# Side-chain chemistry at a nanobody interface with an alpha/beta hydrolase

The site on this alpha/beta hydrolase posed a problem of mixed chemistry. Its largely helical surface placed aliphatic and aromatic side chains beside lysines and carboxylates, so a binder had to cover nonpolar patches while leaving charges paired or solvated.

Target sequence: MTIGLFSRCAGCNATLFAMTRKPEVFKGVRCMVSPQPLSAGVSLRKALERFKIPPEYIKDLDEKVRLKTSFTIDQFSPVPWAKSVMIPTFLYQVRDDVYTDPSDVQAVYDNIPLSEKRLYWIEGTTKRWHGYTYFQRHPEQMLEWFEQYMR

Starting nanobody (VHH) sequence: QVQLQESGGGLVQAGDSLRLSCAASGRTSDIDIVGWFRQAPGKEREFVAGIYMSGGTIHYADFVKGRFTISRDNVKNTVYLQMNSLKPEDTAVYYCAALVLLIDGGYLGHRFYWGQGTQVTVSS

Structure prediction before any mutation:
Amino acid sequence: MTIGLFSRCAGCNATLFAMTRKPEVFKGVRCMVSPQPLSAGVSLRKALERFKIPPEYIKDLDEKVRLKTSFTIDQFSPVPWAKSVMIPTFLYQVRDDVYTDPSDVQAVYDNIPLSEKRLYWIEGTTKRWHGYTYFQRHPEQMLEWFEQYMR
Amino acid sequence: QVQLQESGGGLVQAGDSLRLSCAASGRTSDIDIVGWFRQAPGKEREFVAGIYMSGGTIHYADFVKGRFTISRDNVKNTVYLQMNSLKPEDTAVYYCAALVLLIDGGYLGHRFYWGQGTQVTVSS
Repeated sequence: MTIGLFSRCAGCNATLFAMTRKPEVFKGVRCMVSPQPLSAGVSLRKALERFKIPPEYIKDLDEKVRLKTSFTIDQFSPVPWAKSVMIPTFLYQVRDDVYTDPSDVQAVYDNIPLSEKRLYWIEGTTKRWHGYTYFQRHPEQMLEWFEQYMR
Repeated sequence: QVQLQESGGGLVQAGDSLRLSCAASGRTSDIDIVGWFRQAPGKEREFVAGIYMSGGTIHYADFVKGRFTISRDNVKNTVYLQMNSLKPEDTAVYYCAALVLLIDGGYLGHRFYWGQGTQVTVSS
């Protein structure tokens, strides 16, 4: 039995972290599609800016995160964990959404050590939600990816 | 999830005082920051005052320094904004908001919850 994985947003973080910490769990997985990977720290900082909440609160929030998780807010990022990806991976992202930086998503792509990887930018919208519905409207690339790598 | 309800707005004269209340219900122990914001007609929403619920760190916007005081009653799950020496330019809809961090295993996220707002009108 072959397994393809679809993991988006915070699920992408959890998946990449699990690949780093417990790679043996993924032995049966042939490929992955991961729409819109999310750096939680980037998203939080952008939300504070968007709502004009003083950025000085980051210290208090970061202390809570450290105490509960042993990680800083900025360490909740898929970027370093992308180095542990050992299966063909297709990423796509709305370039201009307000929750992510394009450079952050590019860094996730760049850090994947395999050549069997793709990053597709969705243009012409600022709405992150349009990225999540993209495969419902344009399933061809995702289906091609699964067909190519799930043989 | 968290629900917020503001109260205490009204029509007052310049120089008067008002106290706004933000009553929280639901999972109130999860709230990390409560903030007051205001929006005057034709203007962007702006931060007024905030409090970090665990440690009590308070910040005020520069325009309200010395005139407004944020405080809390943890028994009633209520955050207050005491507004003194009100000016006509303080006229706005005042909103409270709660920021909740979502921390679960390897996941970090956040949510904002907003009240519906209460009108403060200061006549000259």

All structures and binding effects described here were computed, not measured. Residues are numbered sequentially along each chain, without an antibody numbering scheme. Each mutant was compared with its parent, the best design up to that point.

## 1. I33T, G105P and Y107D

In the starting nanobody, I33 of CDR1 lay against target Y57 and L61. In CDR3, G105 grazed target T69 and Y107 contacted target A10. Together, the mutations were a predicted loss for binding and were discarded. D107 still reached target A10, but T33 lost target L61, P105 had no stable partner, and binder T57 stopped resting on target Y57. Reduced nonpolar contact may have contributed.

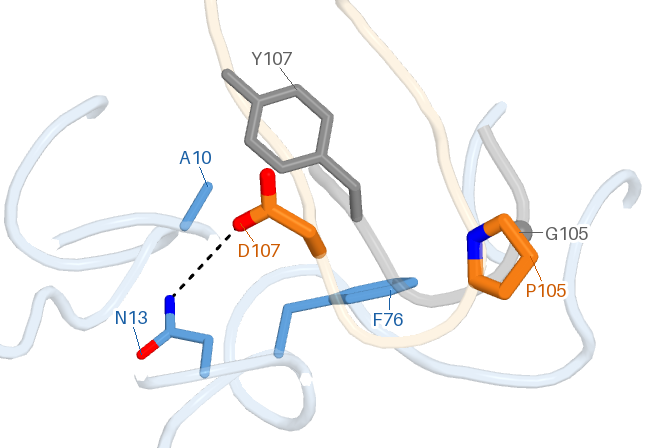
Y107D and G105P are shown with old side chains in gray, new ones in orange, and target A10, N13 and F76 in blue. Here and below, any dashes link polar atoms that lie close in one sampled model; a bond that most other predictions lack is treated as absent in the text.

## 2. Y107W, H110W and F112D

Within CDR3, Y107 touched target A10, H110 met target S43, L44 and A47, and F112 covered target F51 and I53. The mutant was predicted to engage the target less tightly than the parent. W107 added target C9, and W110 exchanged target S43 for L48 and L61, while D112 kept only target F51. Placing a carboxylate against a nonpolar patch may have outweighed the added contacts, although that change was not isolated.

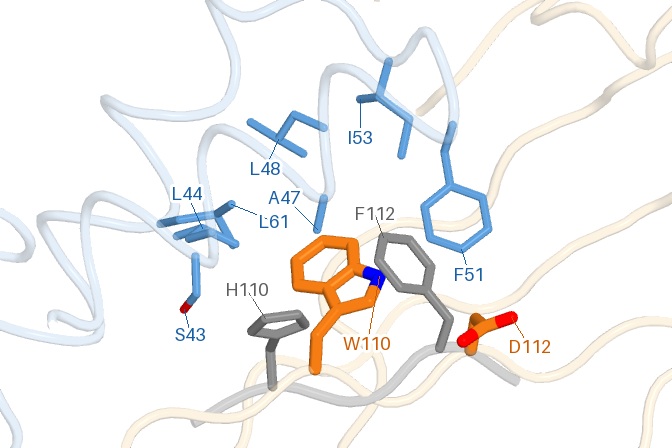
H110W and F112D are shown with target S43, L44, A47, L48, F51, I53 and L61.

## 3. Y52R, I58L and L101W

In CDR2, Y52 lay against target Y57 and D60 and hydrogen-bonded to the latter's backbone, while I58 brushed target Y57. Binder L101 contacted target L44 and L61. Relative to the parent, predicted binding deteriorated sharply. R52 formed salt bridges with target D60 and E63 but left Y57, and binder T57 lost its contacts with target Y57 and D60. W101 retained the leucine's partners. The new charge pairs apparently could not offset the disrupted CDR2 contacts.

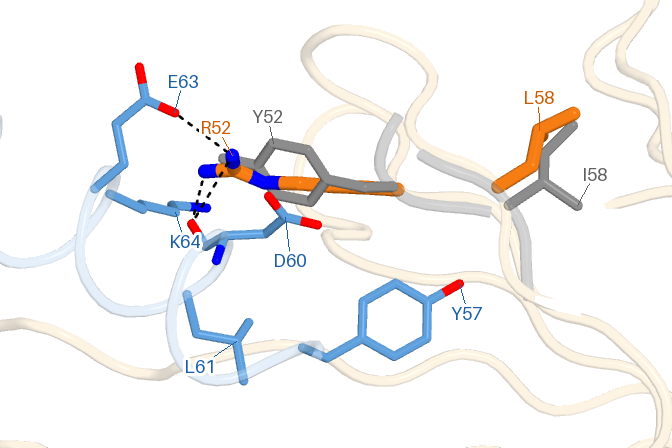
Y52R and I58L are shown with target Y57, D60, L61, E63 and K64.

## 4. I33Y, H59V and F112Y

Binder I33 touched target Y57 and L61, and binder F112 touched target F51 and I53. H59 of CDR2 spanned target P54, E56 and Y57. The combination was a large loss for modelled binding. Y33 moved to target I53, Y112 met target A47 and F51, and V59 retained only target P54. Withdrawal from target Y57, including a lost backbone hydrogen bond, was a plausible cause.

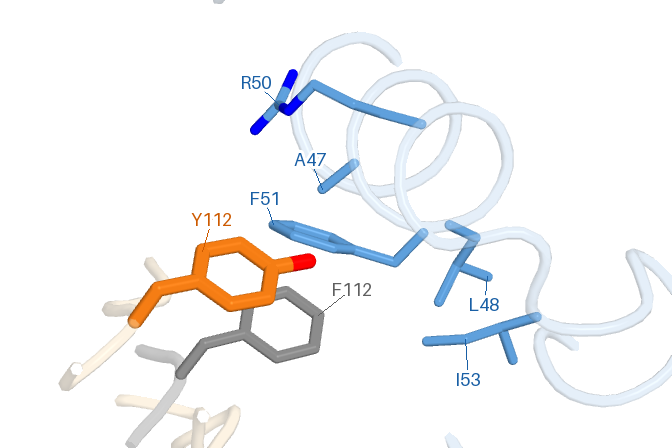
F112Y is shown with target A47, L48, R50, F51 and I53.

## 5. F112H

The parent's F112 rested on target F51 and I53. The binder bearing F112H was expected to bind about as tightly as the parent, which was retained. Histidine preserved both contacts, and nearby binder H110 exchanged packing for a hydrogen bond at target S43. A smaller, more polar ring thus seemed sufficient here.

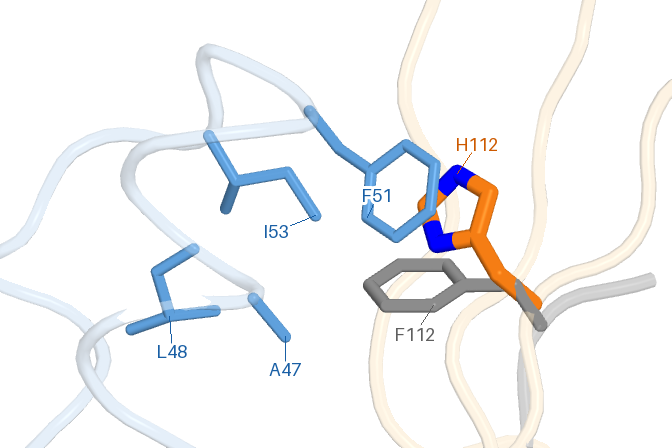
F112H is shown with target A47, L48, F51 and I53.

## 6. I103W, D104F and F112R

In CDR3, I103 contacted target K64, V65 and K68, D104 lacked a stable partner, and F112 covered target F51 and I53. Predicted binding improved, and this mutant became the parent. W103 extended its reach to target T69, F104 found target A10, and R112 kept target F51. Framework R45 also gained a backbone hydrogen bond to target K52. The new rings probably buried more nonpolar surface, including the lysines' methylene groups, but no single mutation could be credited.

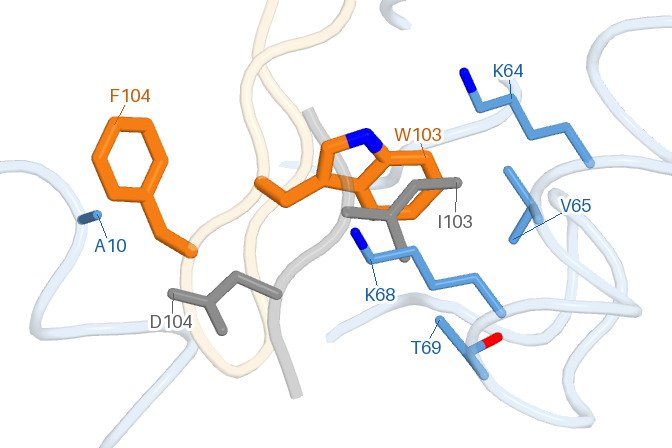
I103W and D104F are shown with target A10, K64, V65, K68 and T69.

## 7. Y52E

Binder Y52 still lay against target Y57 and D60. Its replacement by glutamate was a large predicted loss for binding. E52 gained a salt bridge with target K64, but lost the hydrogen bond to the target D60 backbone and brought its negative charge near that aspartate. Binder T57 again lost its packing against target Y57. Repulsion probably compounded the loss of the tyrosine's fit.

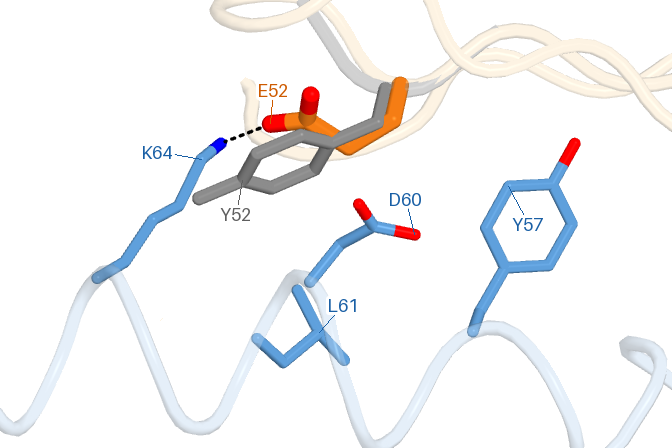
Y52E is shown with target Y57, D60, L61 and K64.

## 8. D32T, G50L and G106S

Binder D32 formed a salt bridge with target K64, while binder G50 and G106 made backbone hydrogen bonds to target Y57 and N13, respectively. The mutant was predicted to bind far less tightly than the parent. S106 added contacts with target A14, F17 and W81, but T32 lost the salt bridge. L50 pressed against target I53 and Y57, and binder I33 and I51 lost their hold on that tyrosine, which suggested crowding.

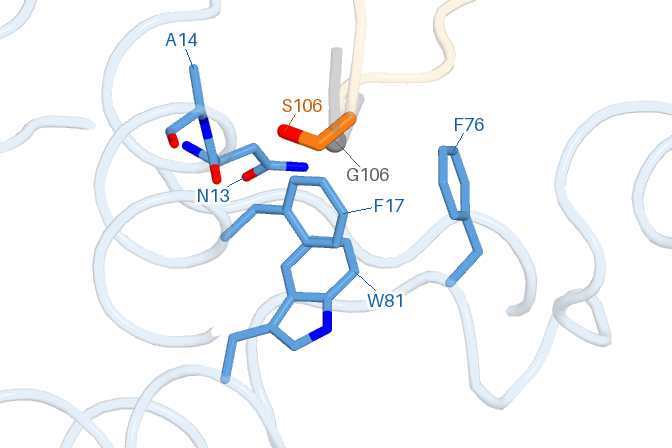
G106S is shown with target N13, A14, F17, F76 and W81.

## 9. G105V

G105 of CDR3 only skimmed target N13 and A14. With valine in its place, computed binding improved, and the mutation was carried forward. V105 settled against target A14 and F17 without altering contacts elsewhere. Its compact, branched side chain probably covered nonpolar surface that glycine had left exposed.

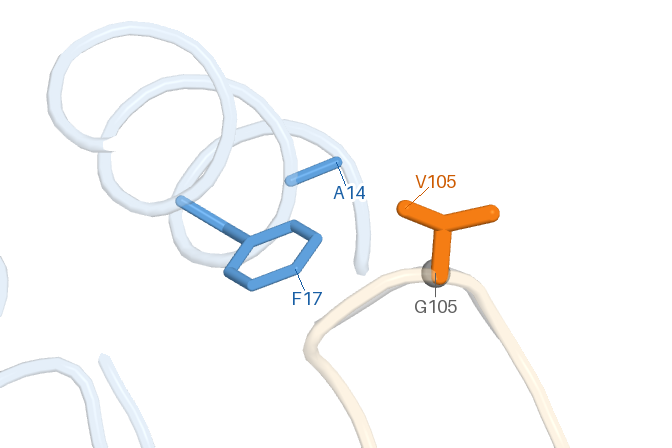
G105V is shown with target A14 and F17.

## 10. D32A, Y52H and G106S

In the parent, D32 paired with target K64, Y52 contacted target Y57 and D60, and G106 hydrogen-bonded to target N13. These mutations amounted to a large loss for predicted binding. H52 retained the tyrosine's contacts and S106 again reached target F17 and W81, but A32 could form no salt bridge. Binder T57 and H59 also lost packing against target Y57 and P54, respectively. The missing charge pair and looser CDR2 were both plausible causes.

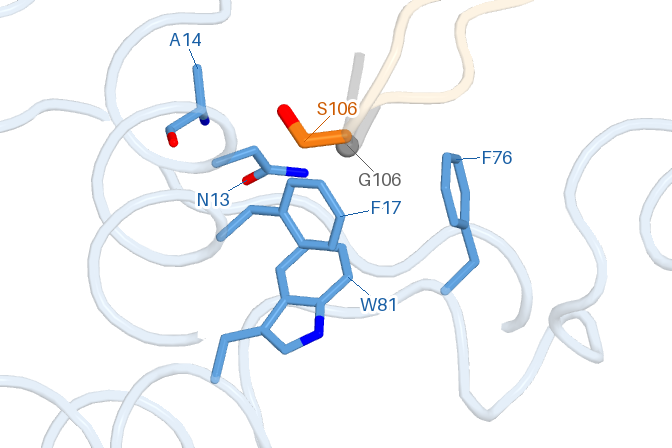
G106S is shown in this mutant with target N13, A14, F17, F76 and W81.

## 11. I51V

Binder I51 hydrogen-bonded to target Y57 through its backbone. The mutant was modelled as binding about as tightly as the parent and was not adopted. V51 kept the bond, consistent with an interaction that depended little on the deleted methyl group.

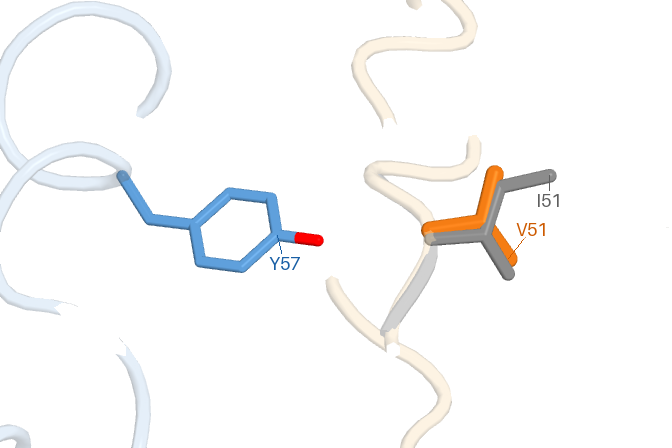
I51V is shown with target Y57.

## 12. G50D

Binder G50 also made a backbone hydrogen bond to target Y57. Relative to the parent, predicted binding deteriorated severely. The mutant could not be placed reliably on the target, so its contacts could not be interpreted. Taken with the mutant containing G50L, the result suggested little room for a side chain here.

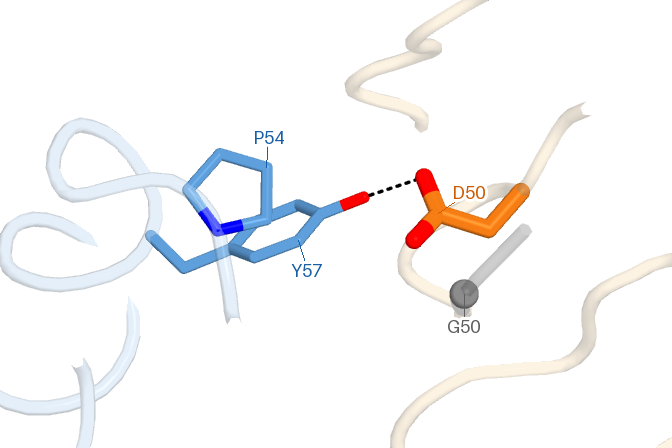
G50D is shown with target P54 and Y57.

## 13. H59N, V105T and L108I

Binder H59 spanned target P54, E56 and Y57. In CDR3, V105 covered target A14 and F17, and L108 met target A40, L44 and F76. The set was a loss for computed binding. N59 added hydrogen bonds to target E56 and Y57, T105 kept the valine's partners, and I108 traded target L44 for V65. The contacts offered no clear explanation, although burying the threonine hydroxyl may have been costly.

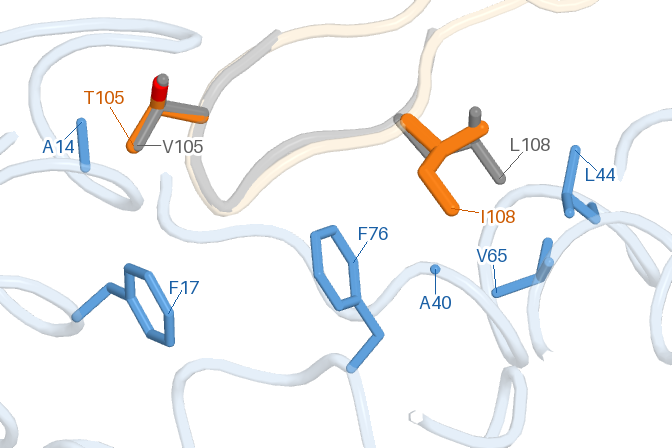
L108I and V105T are shown with target A14, F17, A40, L44, V65 and F76.

## 14. S54Y

S54 of CDR2 made only glancing contact with target K64. The binder bearing S54Y was predicted to engage the target less tightly than the parent. Y54 lay against that lysine, but the nanobody shifted and its W103 lost target K64 and K68. The added ring may have competed with the tryptophan for the same surface.

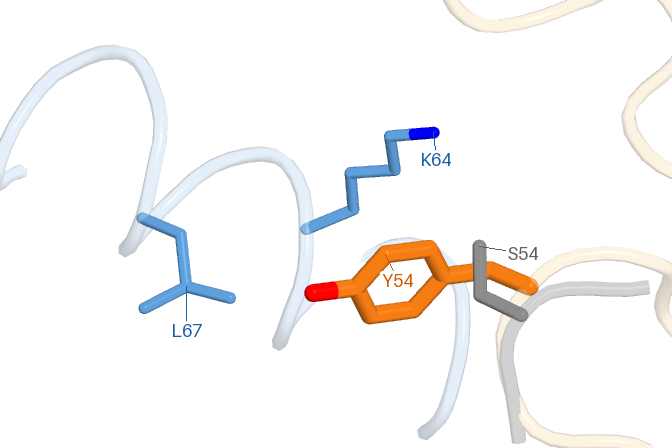
S54Y is shown with target K64 and L67.

## 15. G106Y

The backbone of binder G106 hydrogen-bonded to target N13. With tyrosine there, predicted binding deteriorated. Y106 lost that bond and merely brushed target A10 and T69, while binder V105 left target A14 and F17. The bulky ring probably displaced this part of CDR3, whereas the smaller serine had preserved the bond.

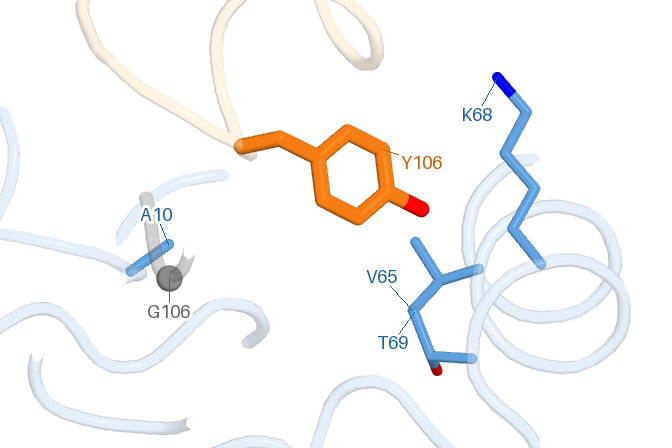
G106Y is shown with target A10, V65, K68 and T69, with the parent superimposed on the mutant's pose.

## The resulting design and the preferences of the site

The best design carried I103W, D104F, G105V and F112R. Its interface was modelled with confidence, and it was predicted to bind better than the starting nanobody.

Final sequence: QVQLQESGGGLVQAGDSLRLSCAASGRTSDIDIVGWFRQAPGKEREFVAGIYMSGGTIHYADFVKGRFTISRDNVKNTVYLQMNSLKPEDTAVYYCAALVLLWFVGYLGHRRYWGQGTQVTVSS

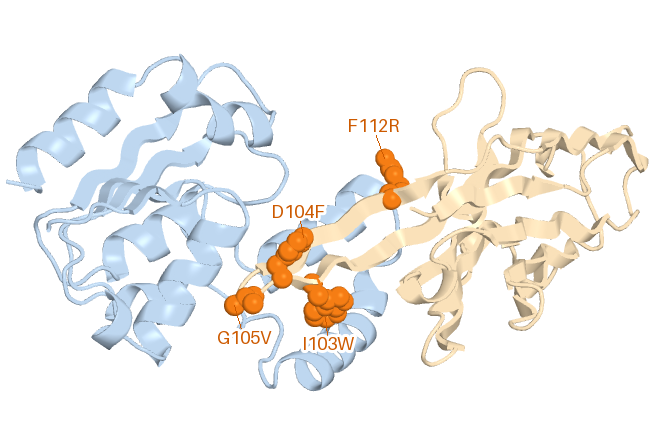
The whole final complex is shown with the target in pale blue, the binder in pale orange, and side chains that differ from the start as orange spheres.

The predictions favored nonpolar coverage by CDR3. The clearest case was valine at binder position 105, against target A14 and F17. Tryptophan at 103, along the target helix from K64 to T69, and phenylalanine at 104, beside target A10, were favored as a set with arginine at 112. Binder position 112 also tolerated histidine, while L108 and H110 remained against neighboring nonpolar surface.

Around target Y57 and D60, the predictions favored the original CDR2, with glycine at 50, tyrosine at 52, threonine at 57 and histidine at 59. Position 51 accepted isoleucine or valine. Binder D32 and E44 paired with target K64 and K52, respectively, although D32 was changed only in combination and E44 was never varied.

The predictions disfavored acidic residues at binder positions 50 and 52, and bulky rings at 54 and 106. More generally, they favored covering unused nonpolar surface while leaving the contacts around target Y57 intact.